Engineer: The target is the bacterial ribonuclease VapC: MTLLDTHVILWWQAVDDRLSARARREIERAERILISPVSLWEIVLLVDKGRVRLDRDIFVWTQDFLAGERVELAELTPTAAVAAGLLPGLGFVGDPADAMLYATARERGVPLISKDTRIRSFAAARRDLRAIW

The starting binder is an antibody Fv: VH: EVQLQESGPSLVKPSQTLSLTCSVTGDSITKDGWSWIRKFPGNKLEYMGYIYYNGKTHYHPSLKSRISITRDTSKNQYYLQLNSVTTEDTATYYCARTLYDYWGQGTSVTVSS VL: DIVLTQSPATLSVTPGDSVSLSCRASQSVVGSLHWYQQKSHESPRLLIKYALTRESGIPSRFSGSGSGTDFTLSINSVETEDFGMYFCQQGYTSPYTFGGGTKLEIK

Modelled complex:
Amino acid sequence: MTLLDTHVILWWQAVDDRLSARARREIERAERILISPVSLWEIVLLVDKGRVRLDRDIFVWTQDFLAGERVELAELTPTAAVAAGLLPGLGFVGDPADAMLYATARERGVPLISKDTRIRSFAAARRDLRAIW
Amino acid sequence: EVQLQESGPSLVKPSQTLSLTCSVTGDSITKDGWSWIRKFPGNKLEYMGYIYYNGKTHYHPSLKSRISITRDTSKNQYYLQLNSVTTEDTATYYCARTLYDYWGQGTSVTVSS
Amino acid sequence: DIVLTQSPATLSVTPGDSVSLSCRASQSVVGSLHWYQQKSHESPRLLIKYALTRESGIPSRFSGSGSGTDFTLSINSVETEDFGMYFCQQGYTSPYTFGGGTKLEIK
Repeated sequence: MTLLDTHVILWWQAVDDRLSARARREIERAERILISPVSLWEIVLLVDKGRVRLDRDIFVWTQDFLAGERVELAELTPTAAVAAGLLPGLGFVGDPADAMLYATARERGVPLISKDTRIRSFAAARRDLRAIW
Repeated sequence: EVQLQESGPSLVKPSQTLSLTCSVTGDSITKDGWSWIRKFPGNKLEYMGYIYYNGKTHYHPSLKSRISITRDTSKNQYYLQLNSVTTEDTATYYCARTLYDYWGQGTSVTVSS
Repeated sequence: DIVLTQSPATLSVTPGDSVSLSCRASQSVVGSLHWYQQKSHESPRLLIKYALTRESGIPSRFSGSGSGTDFTLSINSVETEDFGMYFCQQGYTSPYTFGGGTKLEIK
């Protein structure tokens, strides 16, 4: 099982070359692909800002994606939300969505697939989460 | 600016295959979804199908057995093929980007003997 | 399939009038409802996306409202260039569907 960072979801679905060979292999091997609802919210914001284009209506894209093979929602729990709020005080420099994804992956005991060097550096220093790229 | 232009025959005989081309300029067809829509006499619009940026297709269930949408990324074109046409397929055919913010000018197709 | 019912079928007005066009869905489309204008001999033009958001370059006299099943396109102070057909379209679930249209014509 693995949790995907928001951009990894987009690159995976679009078969984008920016998805690293290691990230692609981890996704292919995983029995379950965990997706946070926080990432769905981020995707809509990115589309609204014109930074991402989807190839279909946001509601149809979301329905198709969540119906995908091996795709499972990983809810944001109260414990993970509180833990995410404490991360900036420990030196985490990602945005709030990144903090919630990090805390969710840590709580579930699963790797986080992310290209973000800030997330990967924080994970390496803390040794409490595998951040794969 | 994104522009779409339909091309193909204006007259097709019943039982034949209707083949249309949409030429796209100002955008790459691999970066979005692309649709075929038709407008019947009487101003009824019908979604026919689309092709996703990864090349997968979705078709209207009523057309599924006789429709094909394909693309040629090197020419930045995508295509409609509608088999076994009848007079009920007489319509103006449009290509459009999937959120329908850009449309072609439309091409009128008549199916008659 | 989600059926969209537009009313009225025809709306005859004088320039300067304010009007409202209705679109009703057979089931909730949440906010995935879009409005188009089509003038004679032209392609459809997107006016309002996601029920409320005016497309770039669309005059501020056009506005959208509603959610769920009941949606309205409002035109404040109709101009002569506004006459033509208006369609709603849902993008909530495949297949995408269009309303039957409202013809806005000069009185």

Where does it sit?

Analyst: On a loop from Arg53 to Asp57, the following helix bearing Phe59, and a patch around Ala14. All structures and binding changes here are computed, not measured. Numbering is sequential along each chain. Binder residues carry VH or VL; unlabelled ones are the target's. Each trial is compared with the reference, the best design so far.

Engineer: Does VH Gly33Tyr + VL Tyr96Trp strengthen binding?

Analyst: No, predicted binding gets much weaker. VH Gly33 grazes Asp55, while VL Tyr96 hydrogen-bonds to the Asp57 backbone and rests against Val60. The variant has no reliable pose, so its contacts are unknown, but the larger rings may crowd the loop.

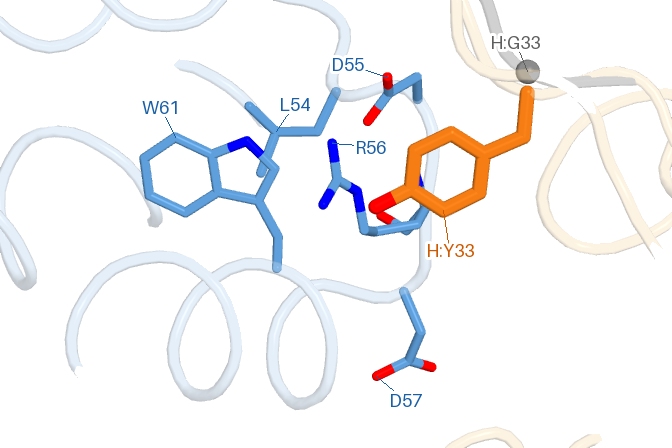
VH Gly33Tyr overlaid on the reference pose near Asp55 and Arg56, with the old side chain gray, the new orange and target residues blue. Here and below, any dashes link polar atoms that lie close in one sampled model; a bond that most other predictions lack is treated as absent in the text.

Engineer: Rank VH Asp32Trp + VH Tyr50Leu + VL Tyr50Lys against the reference.

Analyst: The reference is predicted to bind far more strongly. VH Asp32 forms a salt bridge with Arg53, which tryptophan cannot do. VL Tyr50 covers Asp57, Ile58 and Phe59, whereas VH Tyr50 only skims Val60. The variant's placement is uncertain, and the losses cannot be separated.

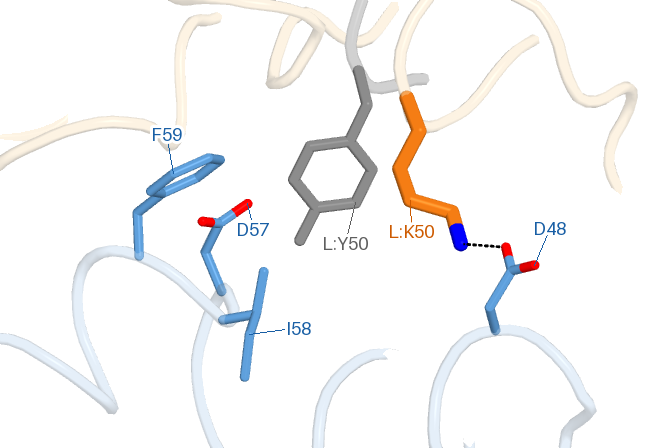
VL Tyr50Lys with Asp57, Ile58 and Phe59.

Engineer: My colleague thinks VL Tyr50Ile + VL Gly91Arg + VL Tyr92Leu binds more poorly. Is that true?

Analyst: Yes, much more poorly in the prediction, with no dependable pose. Both tyrosines lie against Phe59, and VL Tyr50 also hydrogen-bonds to the Ile58 backbone. Aliphatic replacements probably cover Phe59 less well, and arginine may not fit where VL Gly91 brushes Asp57, Phe59 and Val60.

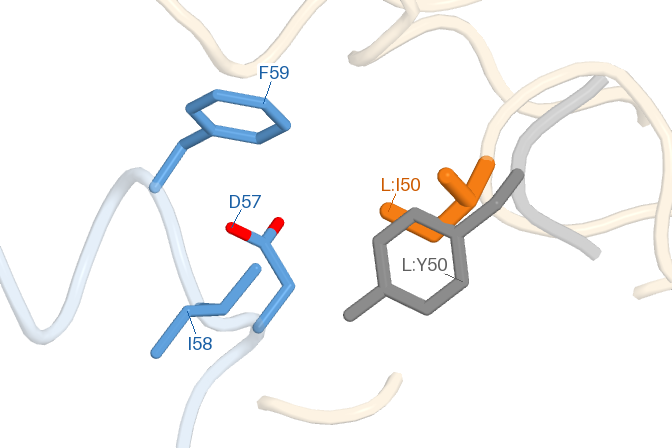
VL Tyr50Ile beside Asp57, Ile58 and Phe59.

Engineer: Give me a call on VH Tyr52Leu + VL Ser32Pro + VL Gly91Ala: keep, cut or indifferent?

Analyst: Cut; modelled binding worsens. VH Tyr52 lies along Asp55 and Arg56 and hydrogen-bonds to Asp64, while VL Ser32 hydrogen-bonds to Asp57. Neither replacement has a hydroxyl, and alanine adds a methyl close to the target. With the pose unresolved, any of them could be responsible.

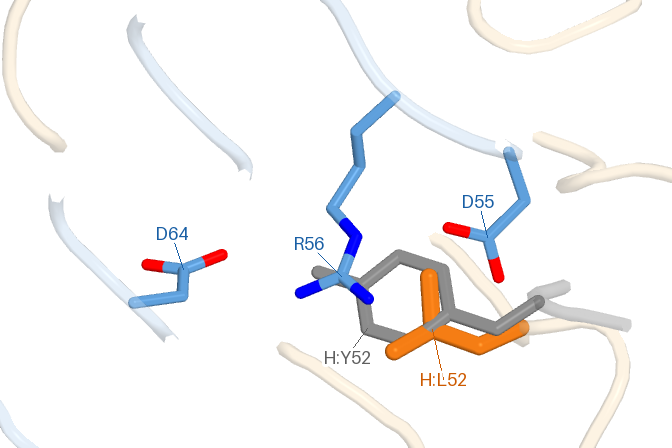
VH Tyr52Leu with Asp55, Arg56 and Asp64.

Engineer: Does VH Lys31Val + VH Thr98Leu + VL Tyr92Lys improve binding?

Analyst: No, it is expected to weaken sharply. VH Lys31 hardly reaches Arg53, but VH Thr98 hydrogen-bonds to the Asp55 backbone, and VL Tyr92 meets Phe59 and Gln63. No trustworthy pose emerges; losing the ring beside Phe59 or reshaping VH position 98 may contribute.

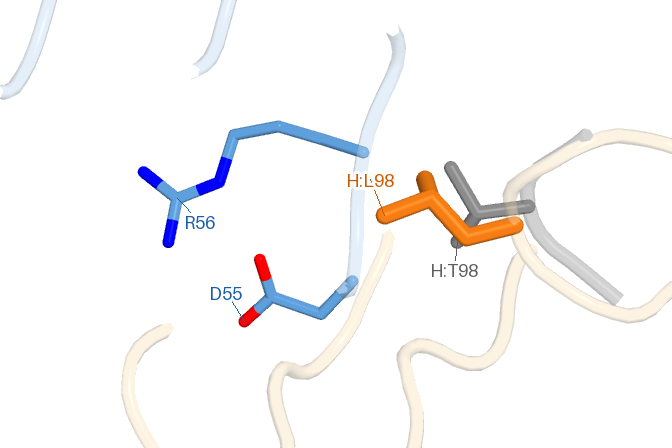
VH Thr98Leu overlaid on the reference pose by Asp55 and Arg56.

Engineer: Which binds more strongly, VH Lys31Tyr + VH Gly33Asp + VH Leu99Asp or the reference?

Analyst: The reference, by a wide predicted margin. VH Gly33 sits near Asp55, and VH Leu99 leans on Asp57. The variant cannot be placed with confidence, but carboxylates at these positions would plausibly repel the target's aspartates.

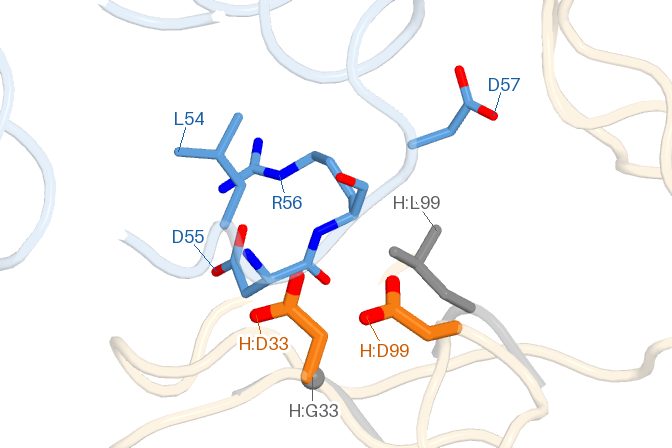
VH Leu99Asp + VH Gly33Asp overlaid on the reference pose near Asp55 and Asp57.

Engineer: Is my colleague right that VL Gly91Asp + VL Tyr96Phe weakens binding?

Analyst: Yes, the model has it far weaker, and its pose is in doubt. Phenylalanine lacks the hydroxyl that probably links VL Tyr96 to the Asp57 backbone. Aspartate also brings bulk and like charge toward Asp57, so the hydroxyl alone cannot be blamed.

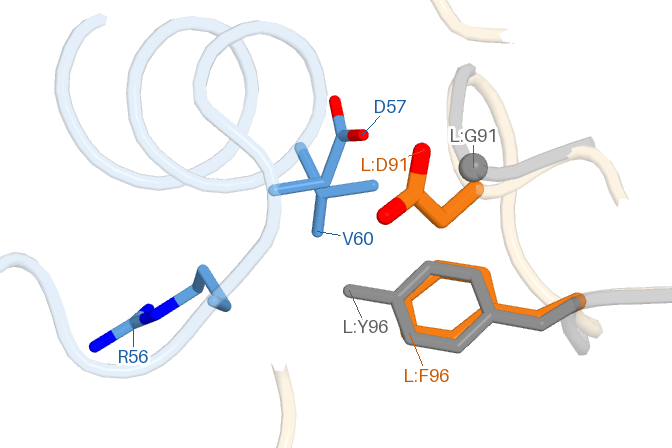
VL Tyr96Phe + VL Gly91Asp overlaid on the reference pose by Asp57 and Val60.

Engineer: Keep, cut or indifferent on VH Gly33Lys + VH Tyr52Trp + VH Leu99Tyr?

Analyst: Cut; computed binding falls steeply, leaving no settled pose. Each mutation enlarges a residue facing the stretch from Asp55 to Asp57. Lysine might seem a natural partner for Asp55, but lack of room may outweigh that attraction.

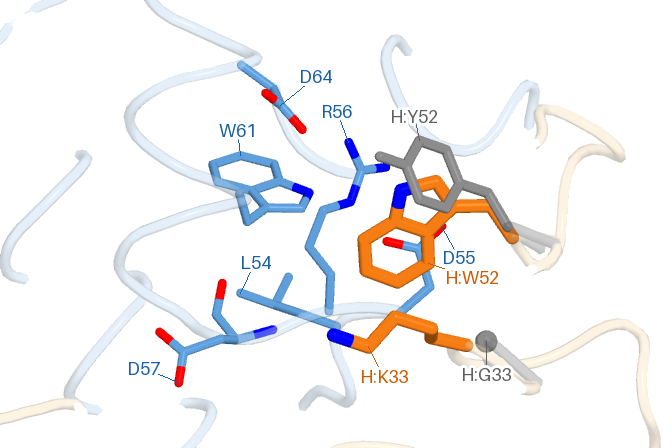
VH Tyr52Trp + VH Gly33Lys overlaid on the reference pose near Asp55, Arg56 and Asp64.

Engineer: Does VH Tyr53Phe + VL Val30Ile + VL Tyr92Ser strengthen binding?

Analyst: No, predicted binding gets weaker. VH Tyr53 contacts Ala14, Leu54 and Asp55, while VL Val30 and VL Tyr92 flank Phe59. The new contacts are uncertain. Serine is the most drastic substitution and may leave Phe59 exposed, though this trial does not isolate it.

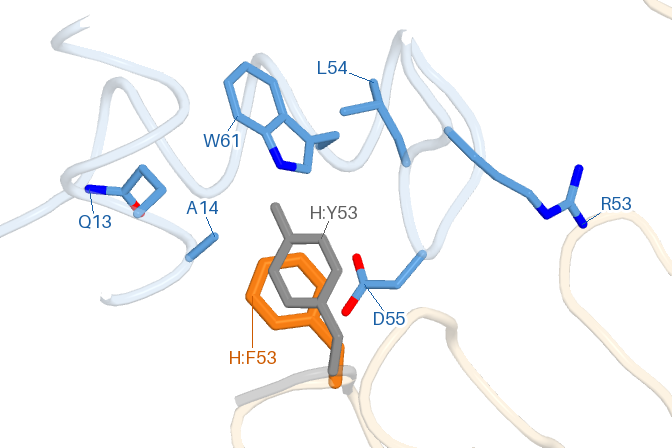
VH Tyr53Phe with Ala14, Leu54 and Asp55.

Engineer: How does VH Asp27Trp + VH Thr98Ile rank against the reference?

Analyst: They look equivalent in the prediction. VH Trp27 lies against Arg53 in place of a salt bridge, and VH Asp101 picks up a bridge to that arginine. VH Ile98 stays against Asp55 and Arg56, trading the hydrogen bond to Asp55 for one from its backbone to Arg53. VH Leu99 loses its contact with Asp57, and VL Tyr96 its hydrogen bond there. Gains and losses seem to cancel, and the reference stays.

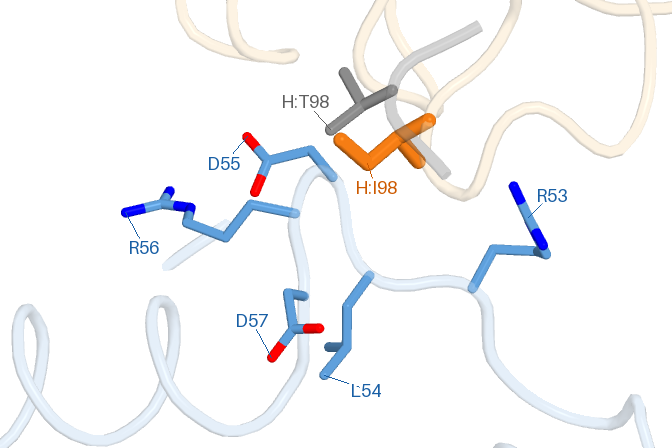
VH Thr98Ile beside Arg53, Asp55 and Arg56.

Engineer: My colleague expects poorer binding from VL Gly91Arg + VL Ser94Ala + VL Tyr96Lys. Is that so?

Analyst: Yes, modelled binding is much poorer, with no convincing pose. VL Ser94 only grazes Val60, but VL Tyr96 supplies a ring against Asp57 and Val60. Positive charges near Asp57 apparently cannot make up for losing that ring, filling the space at VL Gly91, or both.

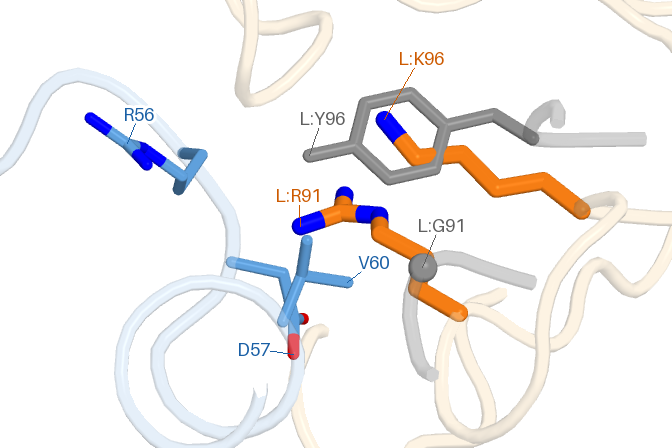
VL Gly91Arg + VL Tyr96Lys with Arg56, Asp57 and Val60.

Engineer: What is your call on VH Gly33Arg + VH Tyr52Lys + VL Gly91Val?

Analyst: Cut; expected binding drops heavily, and the placement is unreliable. Both glycines lie close to the target and gain side chains, so crowding is plausible. The new positive charges could also repel Arg56, which VH Tyr52 contacts in the reference.

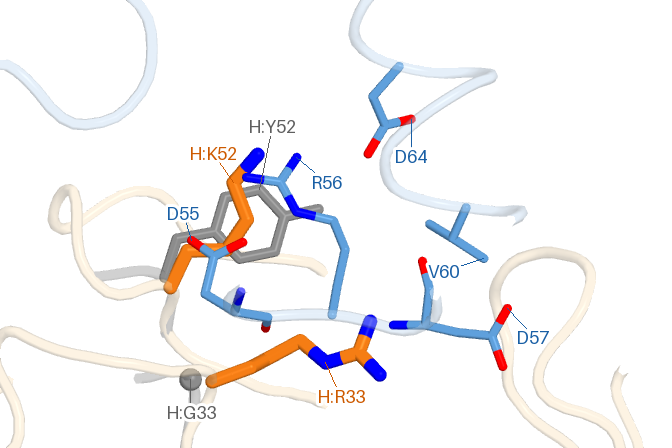
VH Tyr52Lys + VH Gly33Arg overlaid on the reference pose near Asp55, Arg56 and Asp64.

Engineer: Does VH Tyr52Val + VH Thr98Ser + VL Gly31Leu strengthen binding?

Analyst: Yes, it is predicted to, and this becomes the reference. VH Val52 keeps contact with Asp55 but gives up Arg56 and the hydrogen bond to Asp64, so that bond appears dispensable. VH Ser98 retains the hydrogen bond to the Asp55 backbone and adds one to the Arg56 backbone. VL Leu31 brushes Phe59, where glycine had no steady contact. Smaller VH side chains may let the loop settle more snugly, though the credit is shared.

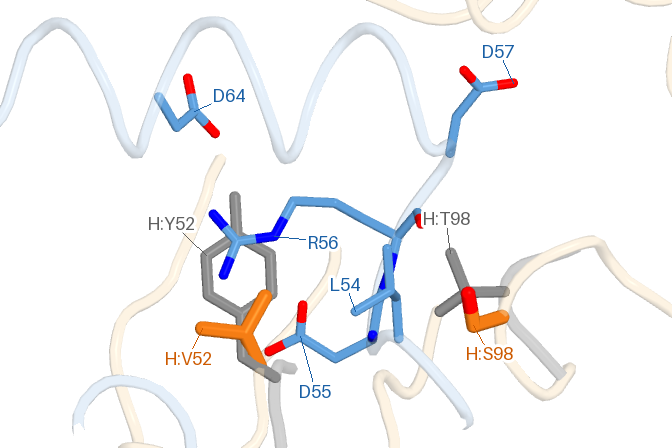
VH Thr98Ser + VH Tyr52Val with Asp55, Arg56 and Asp64.

Engineer: Rank VH Tyr53Leu + VH Ser98Asn + VL Leu31Ile against that reference.

Analyst: Neither leads; computed binding is about equal, so the reference stands. VH Leu53 keeps the backbone hydrogen bond to Asp55 but loses the tyrosine's contacts with Ala14, Leu54 and Trp61. VH Asn98 hydrogen-bonds to the Leu54 backbone instead of those of Asp55 and Arg56. VL Ile31 meets Phe59 more fully, and VL Tyr50 gains a hydrogen bond to Asp57, perhaps offsetting the losses.

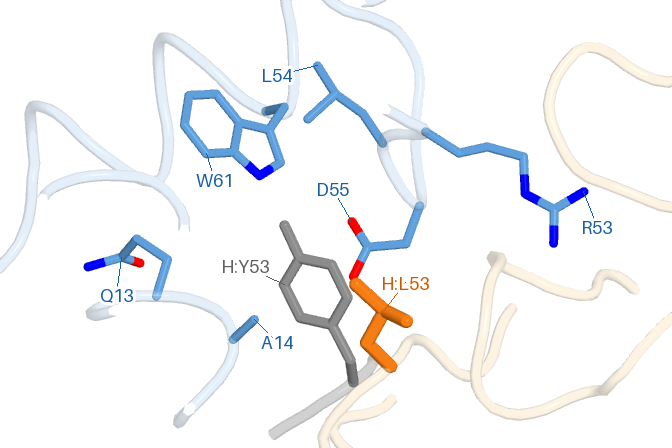
VH Tyr53Leu with Ala14, Leu54, Asp55 and Trp61.

Engineer: Does VH Tyr53Ile + VH Asn54Gln + VH Leu99Asn bind more poorly, as my colleague thinks?

Analyst: No, it is predicted to bind more strongly and becomes the reference. VH Ile53 gives up Leu54 and Trp61 but keeps Ala14 and the backbone bond to Asp55. VH Gln54, longer by a methylene, hydrogen-bonds to the Gln13 backbone, where asparagine made only glancing contact. VH Asn99 replaces leucine's contact with Asp57 by hydrogen bonds to the Leu54 and Asp57 backbones, and VH Arg97 now rests against Arg53. Neutral amides seem well suited to this exposed backbone, although no mutation is tested alone.

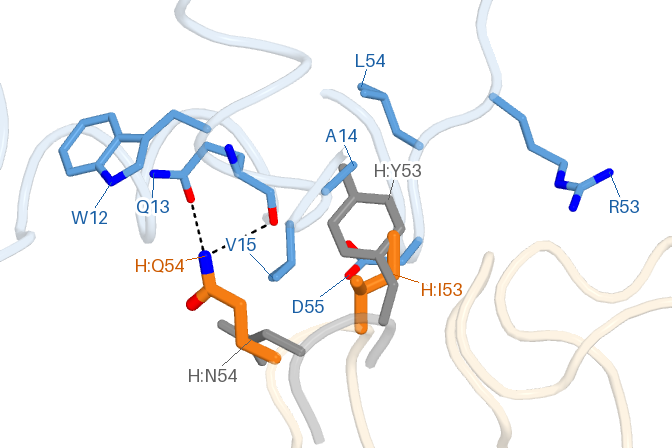
VH Tyr53Ile + VH Asn54Gln with Gln13, Ala14 and Asp55.

Engineer: Keep, cut or indifferent on VH Gly33Pro + VH Arg97Ala + VL Gly91Pro?

Analyst: Cut; modelled binding is far worse, with no credible pose. Alanine would relieve the like-charge approach of VH Arg97 to Arg53, but also remove their packing. Replacing the glycines near Asp55 and Asp57 with rigid prolines may distort the binder's loops and mask any benefit.

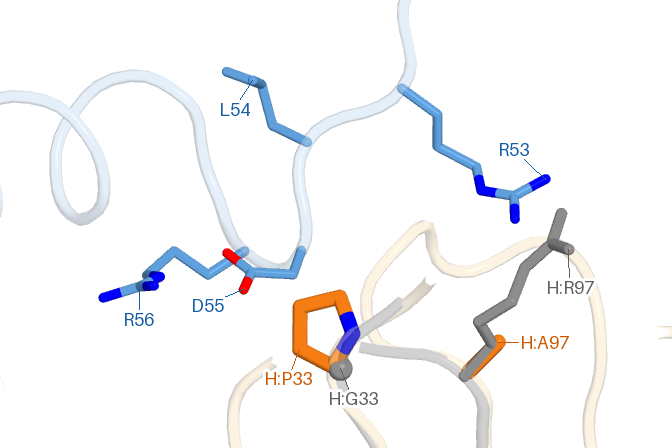
VH Gly33Pro + VH Arg97Ala overlaid on the reference pose near Arg53 and Asp55.

Engineer: Does VH Tyr100Phe + VL Pro95Thr strengthen binding?

Analyst: Yes, predicted binding improves, and both are carried forward. Neither position touches the target steadily, before or after, so contacts do not explain the gain. An indirect effect on the CDR3 loops is possible.

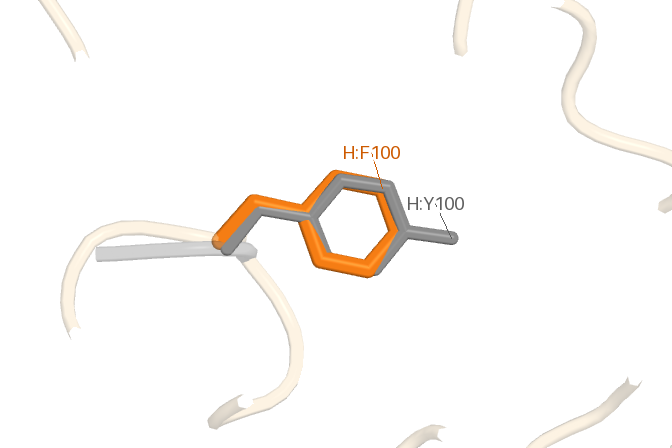
VH Tyr100Phe, with no target residue close enough to be drawn.

Engineer: Which design is best overall?

Analyst: That last variant: VH: EVQLQESGPSLVKPSQTLSLTCSVTGDSITKDGWSWIRKFPGNKLEYMGYIVIQGKTHYHPSLKSRISITRDTSKNQYYLQLNSVTTEDTATYYCARSNFDYWGQGTSVTVSS VL: DIVLTQSPATLSVTPGDSVSLSCRASQSVVLSLHWYQQKSHESPRLLIKYALTRESGIPSRFSGSGSGTDFTLSINSVETEDFGMYFCQQGYTSTYTFGGGTKLEIK

It carries VH Tyr52Val + VH Tyr53Ile + VH Asn54Gln + VH Thr98Ser + VH Leu99Asn + VH Tyr100Phe + VL Gly31Leu + VL Pro95Thr. It is predicted to bind far more strongly than the start, with a confidently modelled interface.

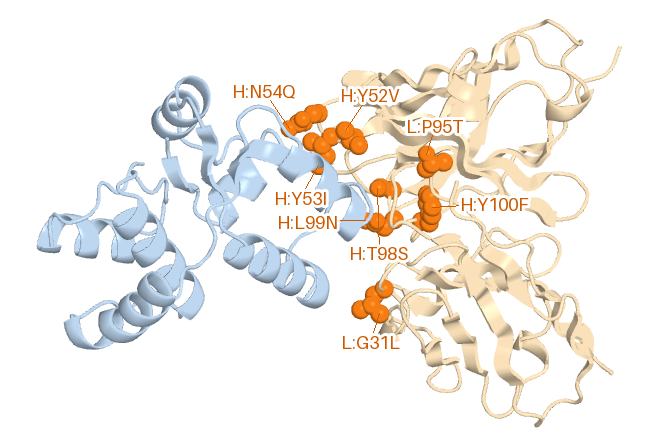
The whole final complex, target pale blue and binder pale orange, with side chains that differ from the start as orange spheres.

Engineer: What does this target want from a binder?

Analyst: The predictions favor neutral hydrogen-bonding side chains facing its backbone: VH Ser98 and VH Asn99 along Leu54 to Asp57, and VH Gln54 at Gln13. Branched aliphatic residues at VH positions 52 and 53 suit the surface around Asp55 and Ala14. Arg53 pairs with VH Asp27 and VH Asp32, though the former looks replaceable.

They also favor keeping VL Val30, VL Tyr50 and VL Tyr92 around Phe59, with VL Ser32, VL His34 and VL Tyr96 hydrogen-bonding to Asp57.

They disfavor replacing VH Gly33 or VL Gly91, removing those VL tyrosines, or adding charges against the loop. These warnings come from combined mutations with uncertain poses, so each individual cause remains an inference.